# Refining a minibinder against a bacterial family 12 glycosyl hydrolase

The target was a bacterial glycosyl hydrolase of family 12.

Target sequence: MAPRTRTTRTRTLTALLAPALALGATVGLASAPAQAAVWNTCDQWGNTTLNGYTLYNNIWGSGAGSQCVWANSGTNWGVWADHPDTGGIKSYPNAKKVIDKPISALSSLTSSYDVTVPSSGAYNTSYDIWDTDYDYEIMLWVNHHGAVGPLGTSQGTVSLGGHTWNVYKGDNGANEVFSFLRTSDSDSGTVNILPILKWIKDTKGWMGDETIGDVQFGYEITSSAGGLDFRTDRLTVSGG

Starting binder sequence: MERFIDRFFDLPDLSPEKVAEFFAEFVDENFGPGDTKKDDIKALKAIMKYLAEENGNPQAEQLYEQFLRYLRNYRI

Computed backbone of the complex, before any changes:
């Protein structure tokens, strides 16, 4: 077994000097109603845990451009992102809620969201749900903009969890991906996630009684050139 | 090893080719063979999951999630 490195990056508490300078033209934070952030970072790997959610800035590699995330709580946060209009995803800033239960052991799993997202750029606003083994990725796209699309082939339309979804099934070489795109995009709503997971397991047989590791909610951003603001005005993820 | 993690963060980009090349070297150094990109990806998945779970290294988990999302977007 290869030697291993223990690195714990809980948060960038003292990013005051660099982010303050990078945020000197913090038009993104100024475009948010001047809220006093409890936490913020522009660090690619910056993260913090607030109110039972872990927030990640989650910028991908070199060439992605700049992004800064701010938070008042794990359920009220936002991001300013300036990602070039080139191909490929640049980031997935998100709030993660740990579940750590098999599908069969969940009696409920429900989420509500209320977001303010740009009318330009290329992105989706989505839940990203993983089993603990990273064999299955379940994405629920509540809205999207620009030239973005799901992996795989269409499986038709289904009504689940309070909404109607265009369903896609694919495989990225490492895990299967099931994507549910709302047929009618919305910046706010309530999603009953458990029926969707049970449909995948029981009705389609696409996965077994997997242990759900977490539910992430955030913005998968492909381009936001010039700087765009994404805001999570409210989020709840409840289950047990 | 800390040097492995530092080397990964120093990659010029996170394209599937660059990530696969990097982790193929890691697999060759530490595990039995996989001689395709698919086998290298499976080995990487097992290694990154082990590093995240056994060592409590949330950065390794985040990196693996980024890699998986990267693969999703470049397989269309």
């Amino acid at each position: 077994m290869a030697p291993r490195t223990r690195t714990t990056r809980t948060r960038t508490l003292t990013a005051l000097l660099a982010p303050a300078l990078a945020l000197g033209a913090t038009v993104g934070l100024a475009s948010a109603p001047a809220q006093a952030a409890v936490w913020n970072t522009c660090d690619q790997w910056g993260n913090t845990t607030l109110n039972g959610y872990t927030l990640y800035n989650n910028i991908w590699g070199s060439g992605a451009g700049s992004q800064c995330v701010w938070a008042n709580s794990g359920t009220n946060w936002g991001v300013w992102a300036d990602h070039p209009d080139t191909g490929g995803i640049k980031s997935y800033p998100n709030a993660k809620k740990v579940i750590d239960k098999p599908i069969s052991a969940l009696s409920s799993l429900t989420s509500s969201y209320d977001v303010t997202v740009p009318s330009s750029g290329a992105y989706n606003t989505s839940y990203d749900i993983w089993d603990t083994d990273y064999d299955y990725e379940i994405m629920l796209w509540v809205n999207h903009h620009g030239a973005v699309g799901p992996l795989g082939t269409s499986q038709g339309t289904v009504s689940l969890g309070g909404h109607t979804w265009n369903v896609y099934k694919g495989d990225n070489g490492a895990n299967e991906v099931f994507s549910f795109l709302r047929t009618s995009d919305s910046d706010s709503g309530t999603v009953n996630i458990l029926p969707i997971l049970k449909w995948i397991k029981d009705t389609k047989g696409w996965m077994g009684d997997e242990t759900i590791g977490d539910v992430q909610f955030g913005y998968e951003i492909t381009s936001s050139a010039g700087g765009l603001d994404f805001r999570t005005d409210r989020l709840t993820v409840s289950g047990g | 090893m800390e040097r492995f993690i530092d080397r990964f963060f120093d990659l010029p980009d996170l394209s599937p080719e660059k990530v696969a090349e990097f982790f193929a070297e890691f697999v060759d150094e530490n595990f039995g063979p996989g001689d395709t990109k698919k086998d290298d990806i499976k080995a990487l998945k097992a290694i990154m999951k082990y590093l995240a779970e056994e060592n409590g290294n949330p950065q390794a988990e985040q990196l693996y999630e980024q890699f998986l999302r990267y693969l999703r977007n470049y397989r269309i």

All structures and effects on binding described here were computed predictions, not measurements.

## 1. F31W/L63A/R69E

In the starting binder, Phe31 made no steady target contact, while Leu63 lay against target Trp45. Binder Arg69, on helix 4, touched target Trp60 and Tyr92, formed a salt bridge with Asp128 and hydrogen-bonded to Gln216. With F31W/L63A/R69E, the design was predicted to bind far less readily.

No reliable pose emerged. Placing an acid near target Asp128 was a plausible cause, although the three changes were not separated.

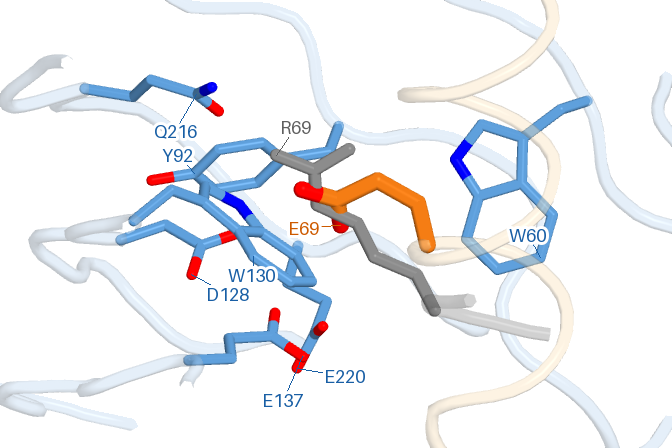
R69E, with the old side chain gray, the new one orange and target residues, including Trp60, Asp128 and Glu220, blue. Here and below, any dashes link polar atoms that lie close in one sampled model; the text goes by what most predictions agree on, which may be fewer bonds.

## 2. Y70F

Y70F removed the hydroxyl from a helix 4 tyrosine that rested on target Trp60. On this prediction, binding was essentially no different.

Phe70 kept the contact in a shifted pose, suggesting that the hydroxyl contributed little. The starting design remained the running best.

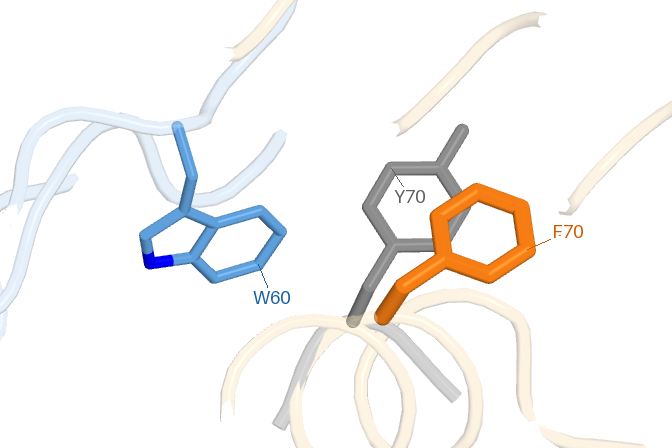
Y70F beside target Trp60.

## 3. Y64L

Y64L replaced another helix 4 tyrosine, which lay against target Tyr134. Predicted binding was stronger than that of the running best, and the change was carried forward.

Leu64 still touched Tyr134, while binder Lys45 and Lys49 gained hydrogen bonds to the target backbone at Ala174 and Asp133, respectively. The smaller side chain may have let helix 3, which carried both lysines, settle more favorably.

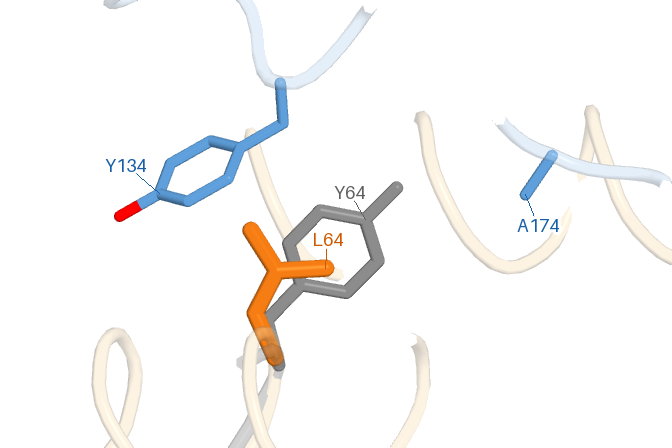
Y64L with target Tyr134 and Ala174.

## 4. E61R

E61R reversed the charge of a helix 4 glutamate that paired with target Lys96 and hydrogen-bonded to target Tyr134. When it was applied, computed binding stayed about flat, and it was not kept.

Arg61 retained the hydrogen bond but lost the salt bridge, which therefore seemed dispensable.

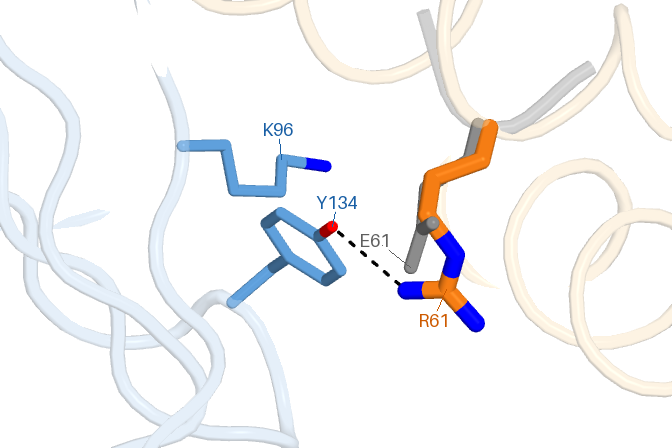
E61R with target Lys96 and Tyr134.

## 5. L68K

Binder Leu68, in helix 4, nestled against target Trp130 and Tyr134, and its backbone hydrogen-bonded to target Asn172. Introducing L68K left predicted binding roughly intact, and the running best stood.

In a different pose, Lys68 touched Trp130, formed a salt bridge with target Asp214 and hydrogen-bonded to target Gln216. These polar contacts may have offset those lost.

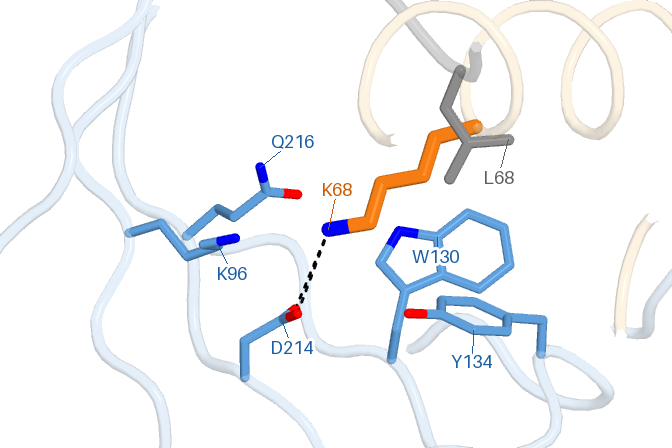
L68K with target Trp130, Asp214 and Gln216, the old binder overlaid on the new pose.

## 6. L71F/N73Q/Y74R

These changes fell near the end of helix 4, where Leu71 touched target Asn172, Asn73 touched target Ile89, and Tyr74 grazed target Gly87 and Gly88. The variant was expected to bind more weakly than the running best.

The pose shifted. Phe71 stayed on Asn172, Gln73 added contact with Gly88 and a hydrogen bond to the Ile89 backbone, and Arg74 found no steady partner. These contacts did not explain the decline.

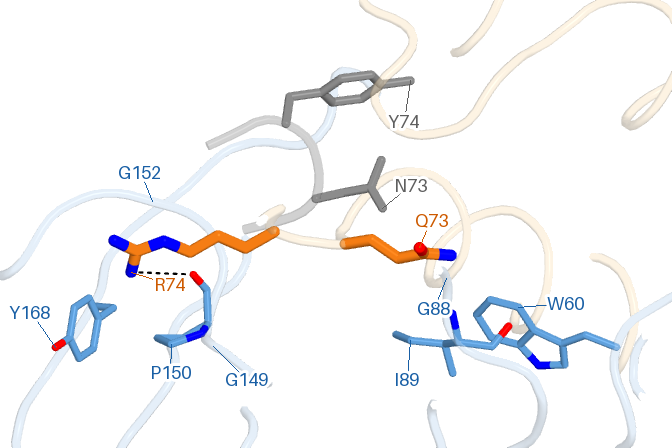
N73Q and Y74R with target residues including Gly88, Ile89 and Pro150.

## 7. D13N/E65K/L68F

Binder Asp13 lay in a loop without steady target contact. Glu65 paired with target Lys96 and hydrogen-bonded to Tyr134 and Gln216, close to the like-charged Asp214; both it and binder Leu68 touched target Trp130 and Tyr134. With D13N/E65K/L68F, the modelled binder bound less readily.

Lys65 paired with Asp214, Phe68 added target Ala174, and Asn13 brushed target Trp45. Binder Lys49 and Glu61, however, lost hydrogen bonds, which perhaps outweighed the gains. No single change could be blamed.

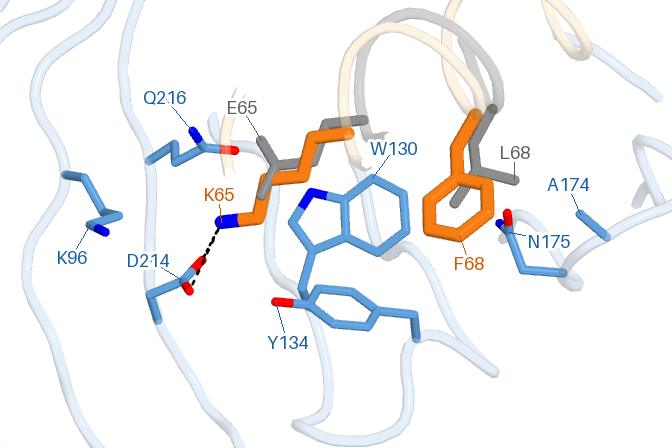
E65K and L68F with target residues including Lys96, Trp130, Tyr134 and Asp214.

## 8. L64T

L64T put a small polar residue in place of the leucine that touched target Tyr134. The prediction was for weaker binding.

Thr64 still reached Tyr134, but the pose shifted. Of the residues tried here, leucine apparently fitted best, being less bulky than tyrosine and more hydrophobic than threonine.

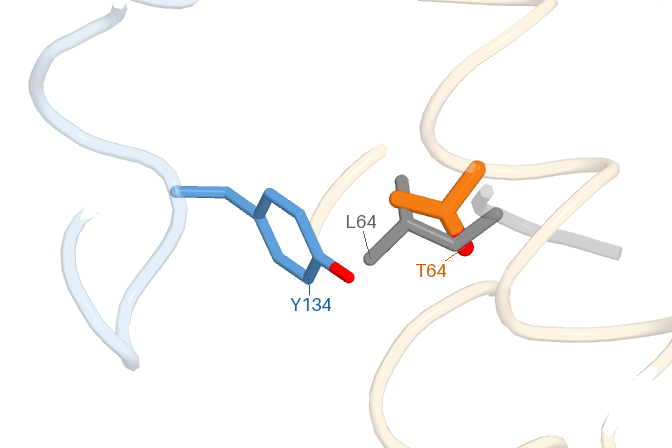
L64T with target Tyr134, the old binder overlaid on the new pose.

## 9. L14V/K45R/L63V

Binder Leu14, in a loop, grazed target Gly61, and Leu63 rested on target Trp45. Lys45 paired with target Asp135 and hydrogen-bonded to the target backbone at Tyr134 and Ala174. Computed binding of L14V/K45R/L63V was far weaker than that of the running best.

The binder could not be placed with confidence. Arginine may have fitted the lysine's site poorly, or the β-branched Val63 may have destabilized helix 4, but the effects could not be told apart.

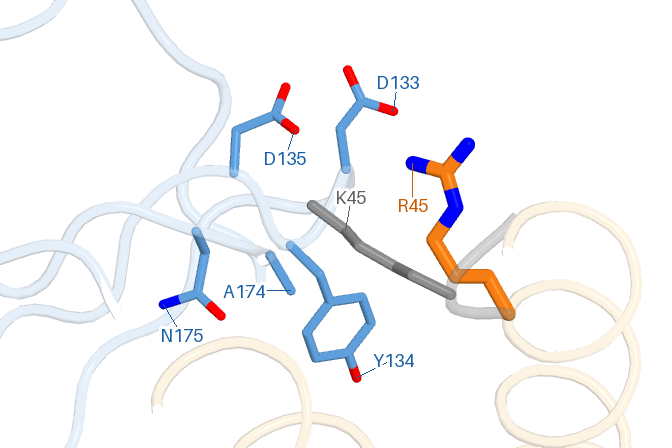
K45R overlaid on the earlier pose, with target residues including Tyr134, Asp135 and Ala174.

## 10. R69M

In the running best, Arg69 formed salt bridges with target Asp128 and Glu220, alongside contacts with Trp60, Tyr92 and Gln216. When R69M was applied, predicted binding fell steeply.

No dependable pose remained. Methionine offered a long side chain but no charge, so this isolated change suggested that the acidic site needed arginine's charged, hydrogen-bonding tip, consistent with design 1.

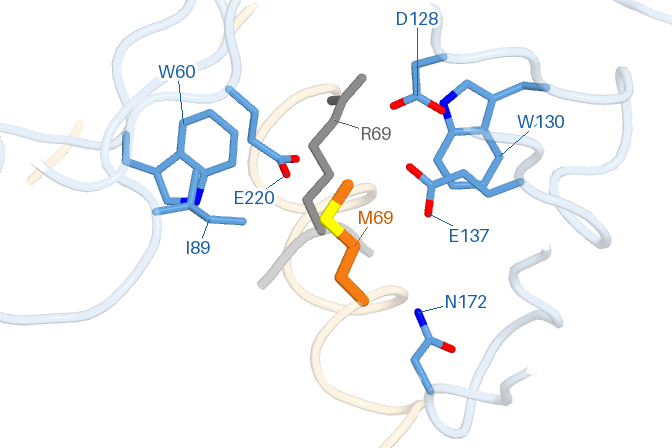
R69M overlaid on the earlier pose, with target residues including Asp128, Glu137 and Glu220.

## 11. K49Q/L68V/Y74I

Binder Lys49 hydrogen-bonded to the backbone of target Asp133, Leu68 lay against target Trp130 and Tyr134, and Tyr74 skimmed target Gly87 and Gly88. Introducing K49Q/L68V/Y74I greatly lowered modelled binding.

The pose became uncertain. Valine may have been too short to reach the aromatic pair, although either accompanying change could have contributed.

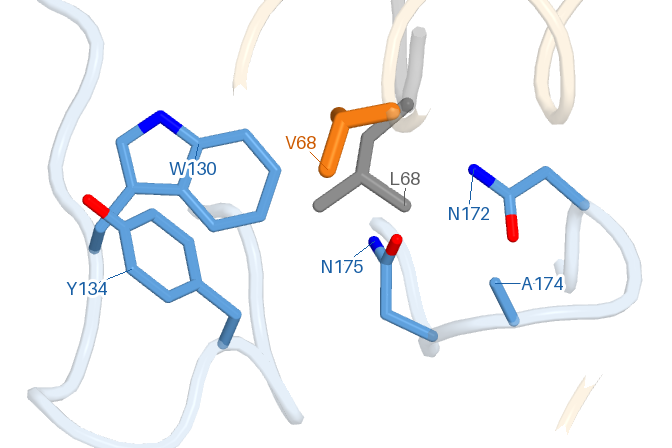
L68V overlaid on the earlier pose, with target residues including Trp130 and Tyr134.

## 12. D28S/K38D/Y70K

Binder Asp28, on helix 2, had no steady target partner. Lys38, on helix 3, only brushed target Gly173, as Tyr70 did target Trp60. The D28S/K38D/Y70K variant was expected to bind more tightly, and it became the running best.

In a shifted pose, Lys70 lay against Trp60, while Ser28 and Asp38 gained no contacts. Binder Ile76 reached target Leu151, and Gln66 lost its hydrogen bond to the backbone of target Ile59. A lysine beside an aromatic ring can make a cation–π interaction, which may have helped, but the credit belonged to the set.

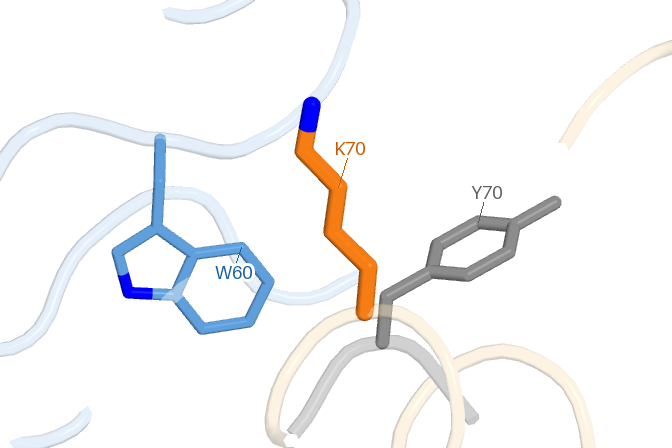
Y70K beside target Trp60.

## 13. K45Q

K45Q neutralized the helix 3 lysine that engaged target Asp135 and the backbone of Tyr134 and Ala174. On this prediction, the change made binding weaker.

The pose shifted, and Gln45 kept the Tyr134 hydrogen bond but lost the one to Ala174, along with the salt bridge. Lysine's charged tip probably helped tie these two target loops to the binder.

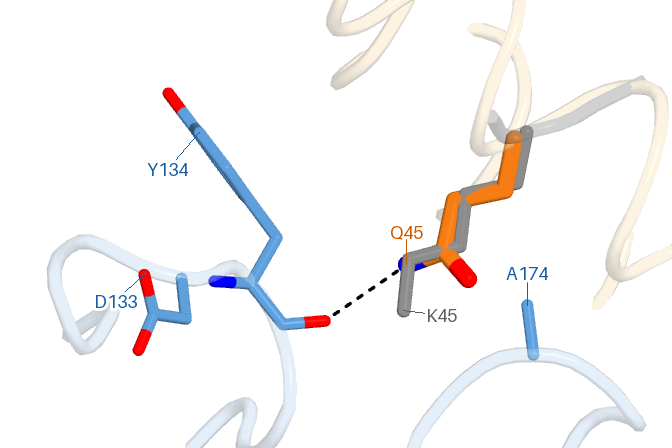
K45Q with target Asp133, Tyr134 and Ala174, the old binder overlaid on the new pose.

## 14. P58E

P58E replaced a proline early in helix 4 that made no steady target contact. Predicted binding exceeded that of the running best, and the change was kept.

Glu58 lay against target Tyr56 and hydrogen-bonded to it. Binder Ser28 gained a hydrogen bond to the backbone of target Ser62, and Asp38 settled onto target Gly173, though near the like-charged Asp171. The broader interface plausibly accounted for the gain.

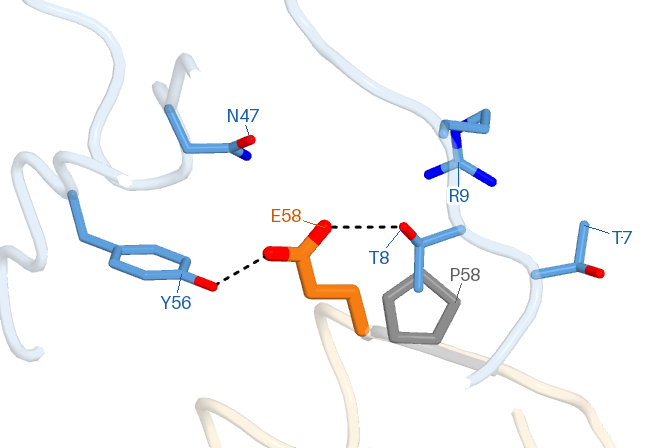
P58E with target residues including Asn47 and Tyr56.

## 15. Q66Y

Binder Gln66, midway along helix 4, touched target Trp45 and Trp60 and hydrogen-bonded to target Asn58. When Q66Y was applied, computed binding dropped sharply.

Tyr66 touched both tryptophans but lost the hydrogen bond, and binder Val27, Ser28 and Asp38 lost contacts too. Despite minor contact gains elsewhere, the ring seemed a poor fit for a site suited to a slender amide.

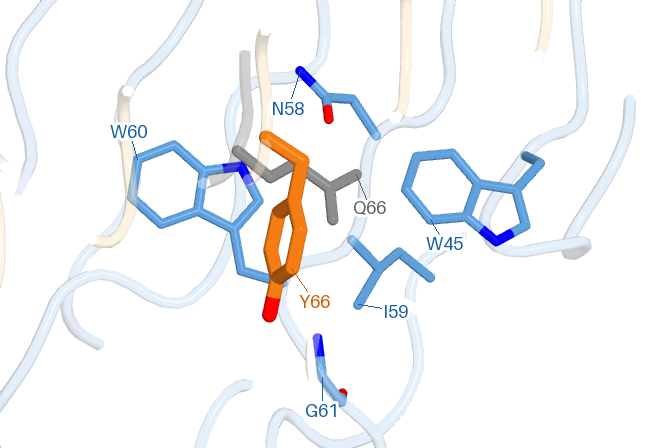
Q66Y with target residues including Trp45, Asn58 and Trp60.

## 16. R75K

Binder Arg75, at the end of helix 4, rested on target Asn172. Introducing R75K lowered predicted binding.

Lys75 kept that contact and added target Leu151, while binder Ser28 lost its hydrogen bond to target Ser62. Positive charge alone seemed insufficient, but the local contacts gave no clear reason.

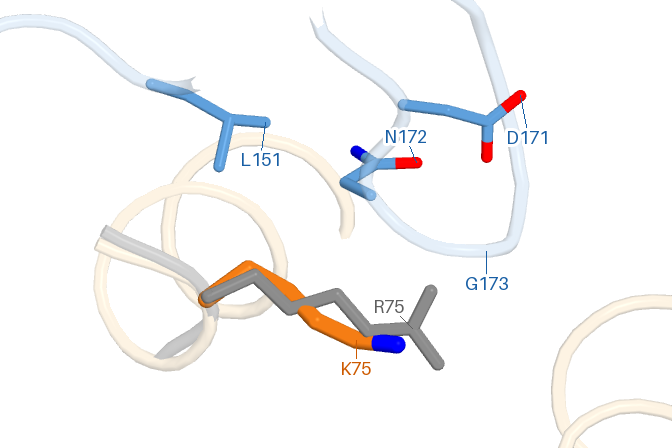
R75K with target Leu151, Asp171, Asn172 and Gly173.

## 17. L68H

L68H substituted a polar ring for the leucine lying against target Trp130 and Tyr134. This variant was expected to bind far more weakly than the running best.

No trustworthy pose was found. Because lysine had been tolerated, polarity alone was an unlikely cause. The site may have preferred an aliphatic chain of sufficient reach to a rigid ring.

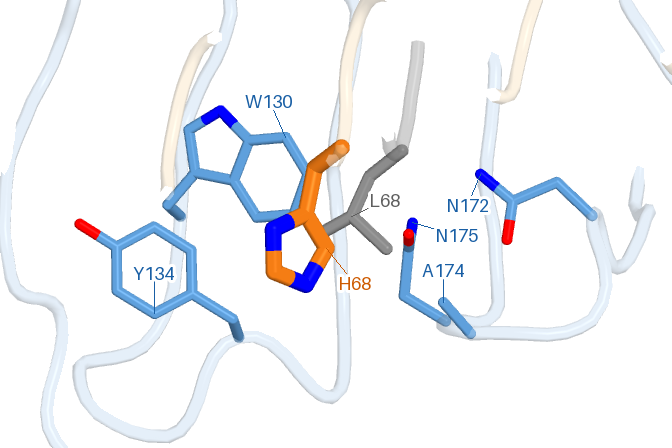
L68H with target residues including Trp130, Tyr134 and Asn172.

## The final design and what the target wanted

The overall best was design 14, which carried D28S/K38D/P58E/Y64L/Y70K. It had a confidently modelled interface and was predicted to bind far better than the starting binder.

Final binder sequence: MERFIDRFFDLPDLSPEKVAEFFAEFVSENFGPGDTKDDDIKALKAIMKYLAEENGNEQAEQLLEQFLRKLRNYRI

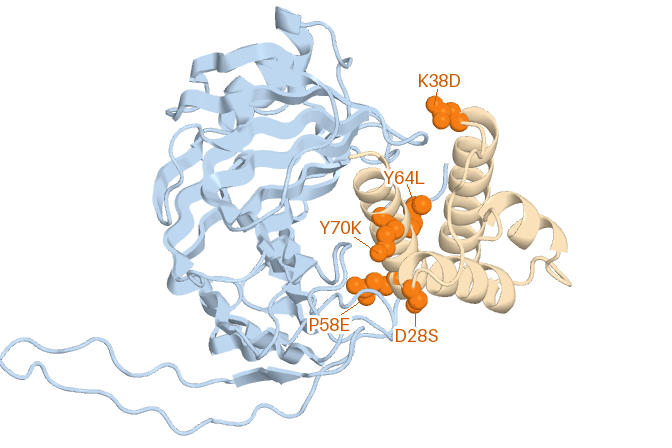
The final complex, with the target pale blue, the binder pale orange and side chains that differ from the start as orange spheres.

The predictions favored an interface carried by binder helix 4. At its center, Arg69 and the unvaried Arg72 supplied positive charge to the target's acidic cluster of Asp128, Glu137 and Glu220. Binder leucines 64 and 68 suited the aromatic patch of target Tyr134 and Trp130, and Gln66 fitted against target Trp45 and Trp60 while hydrogen-bonding to Asn58.

Around this core, the predictions favored lysine at binder position 45 for target Asp135 and the nearby backbone, glutamate at 58 for target Tyr56, and arginine over lysine at 75. Positions 61 and 70 were more permissive, with Lys70 favored only as part of a set.

The changes to avoid, on these predictions, were removing the positive charge at binder position 69 or 45 and placing threonine at 64, tyrosine at 66 or histidine at 68.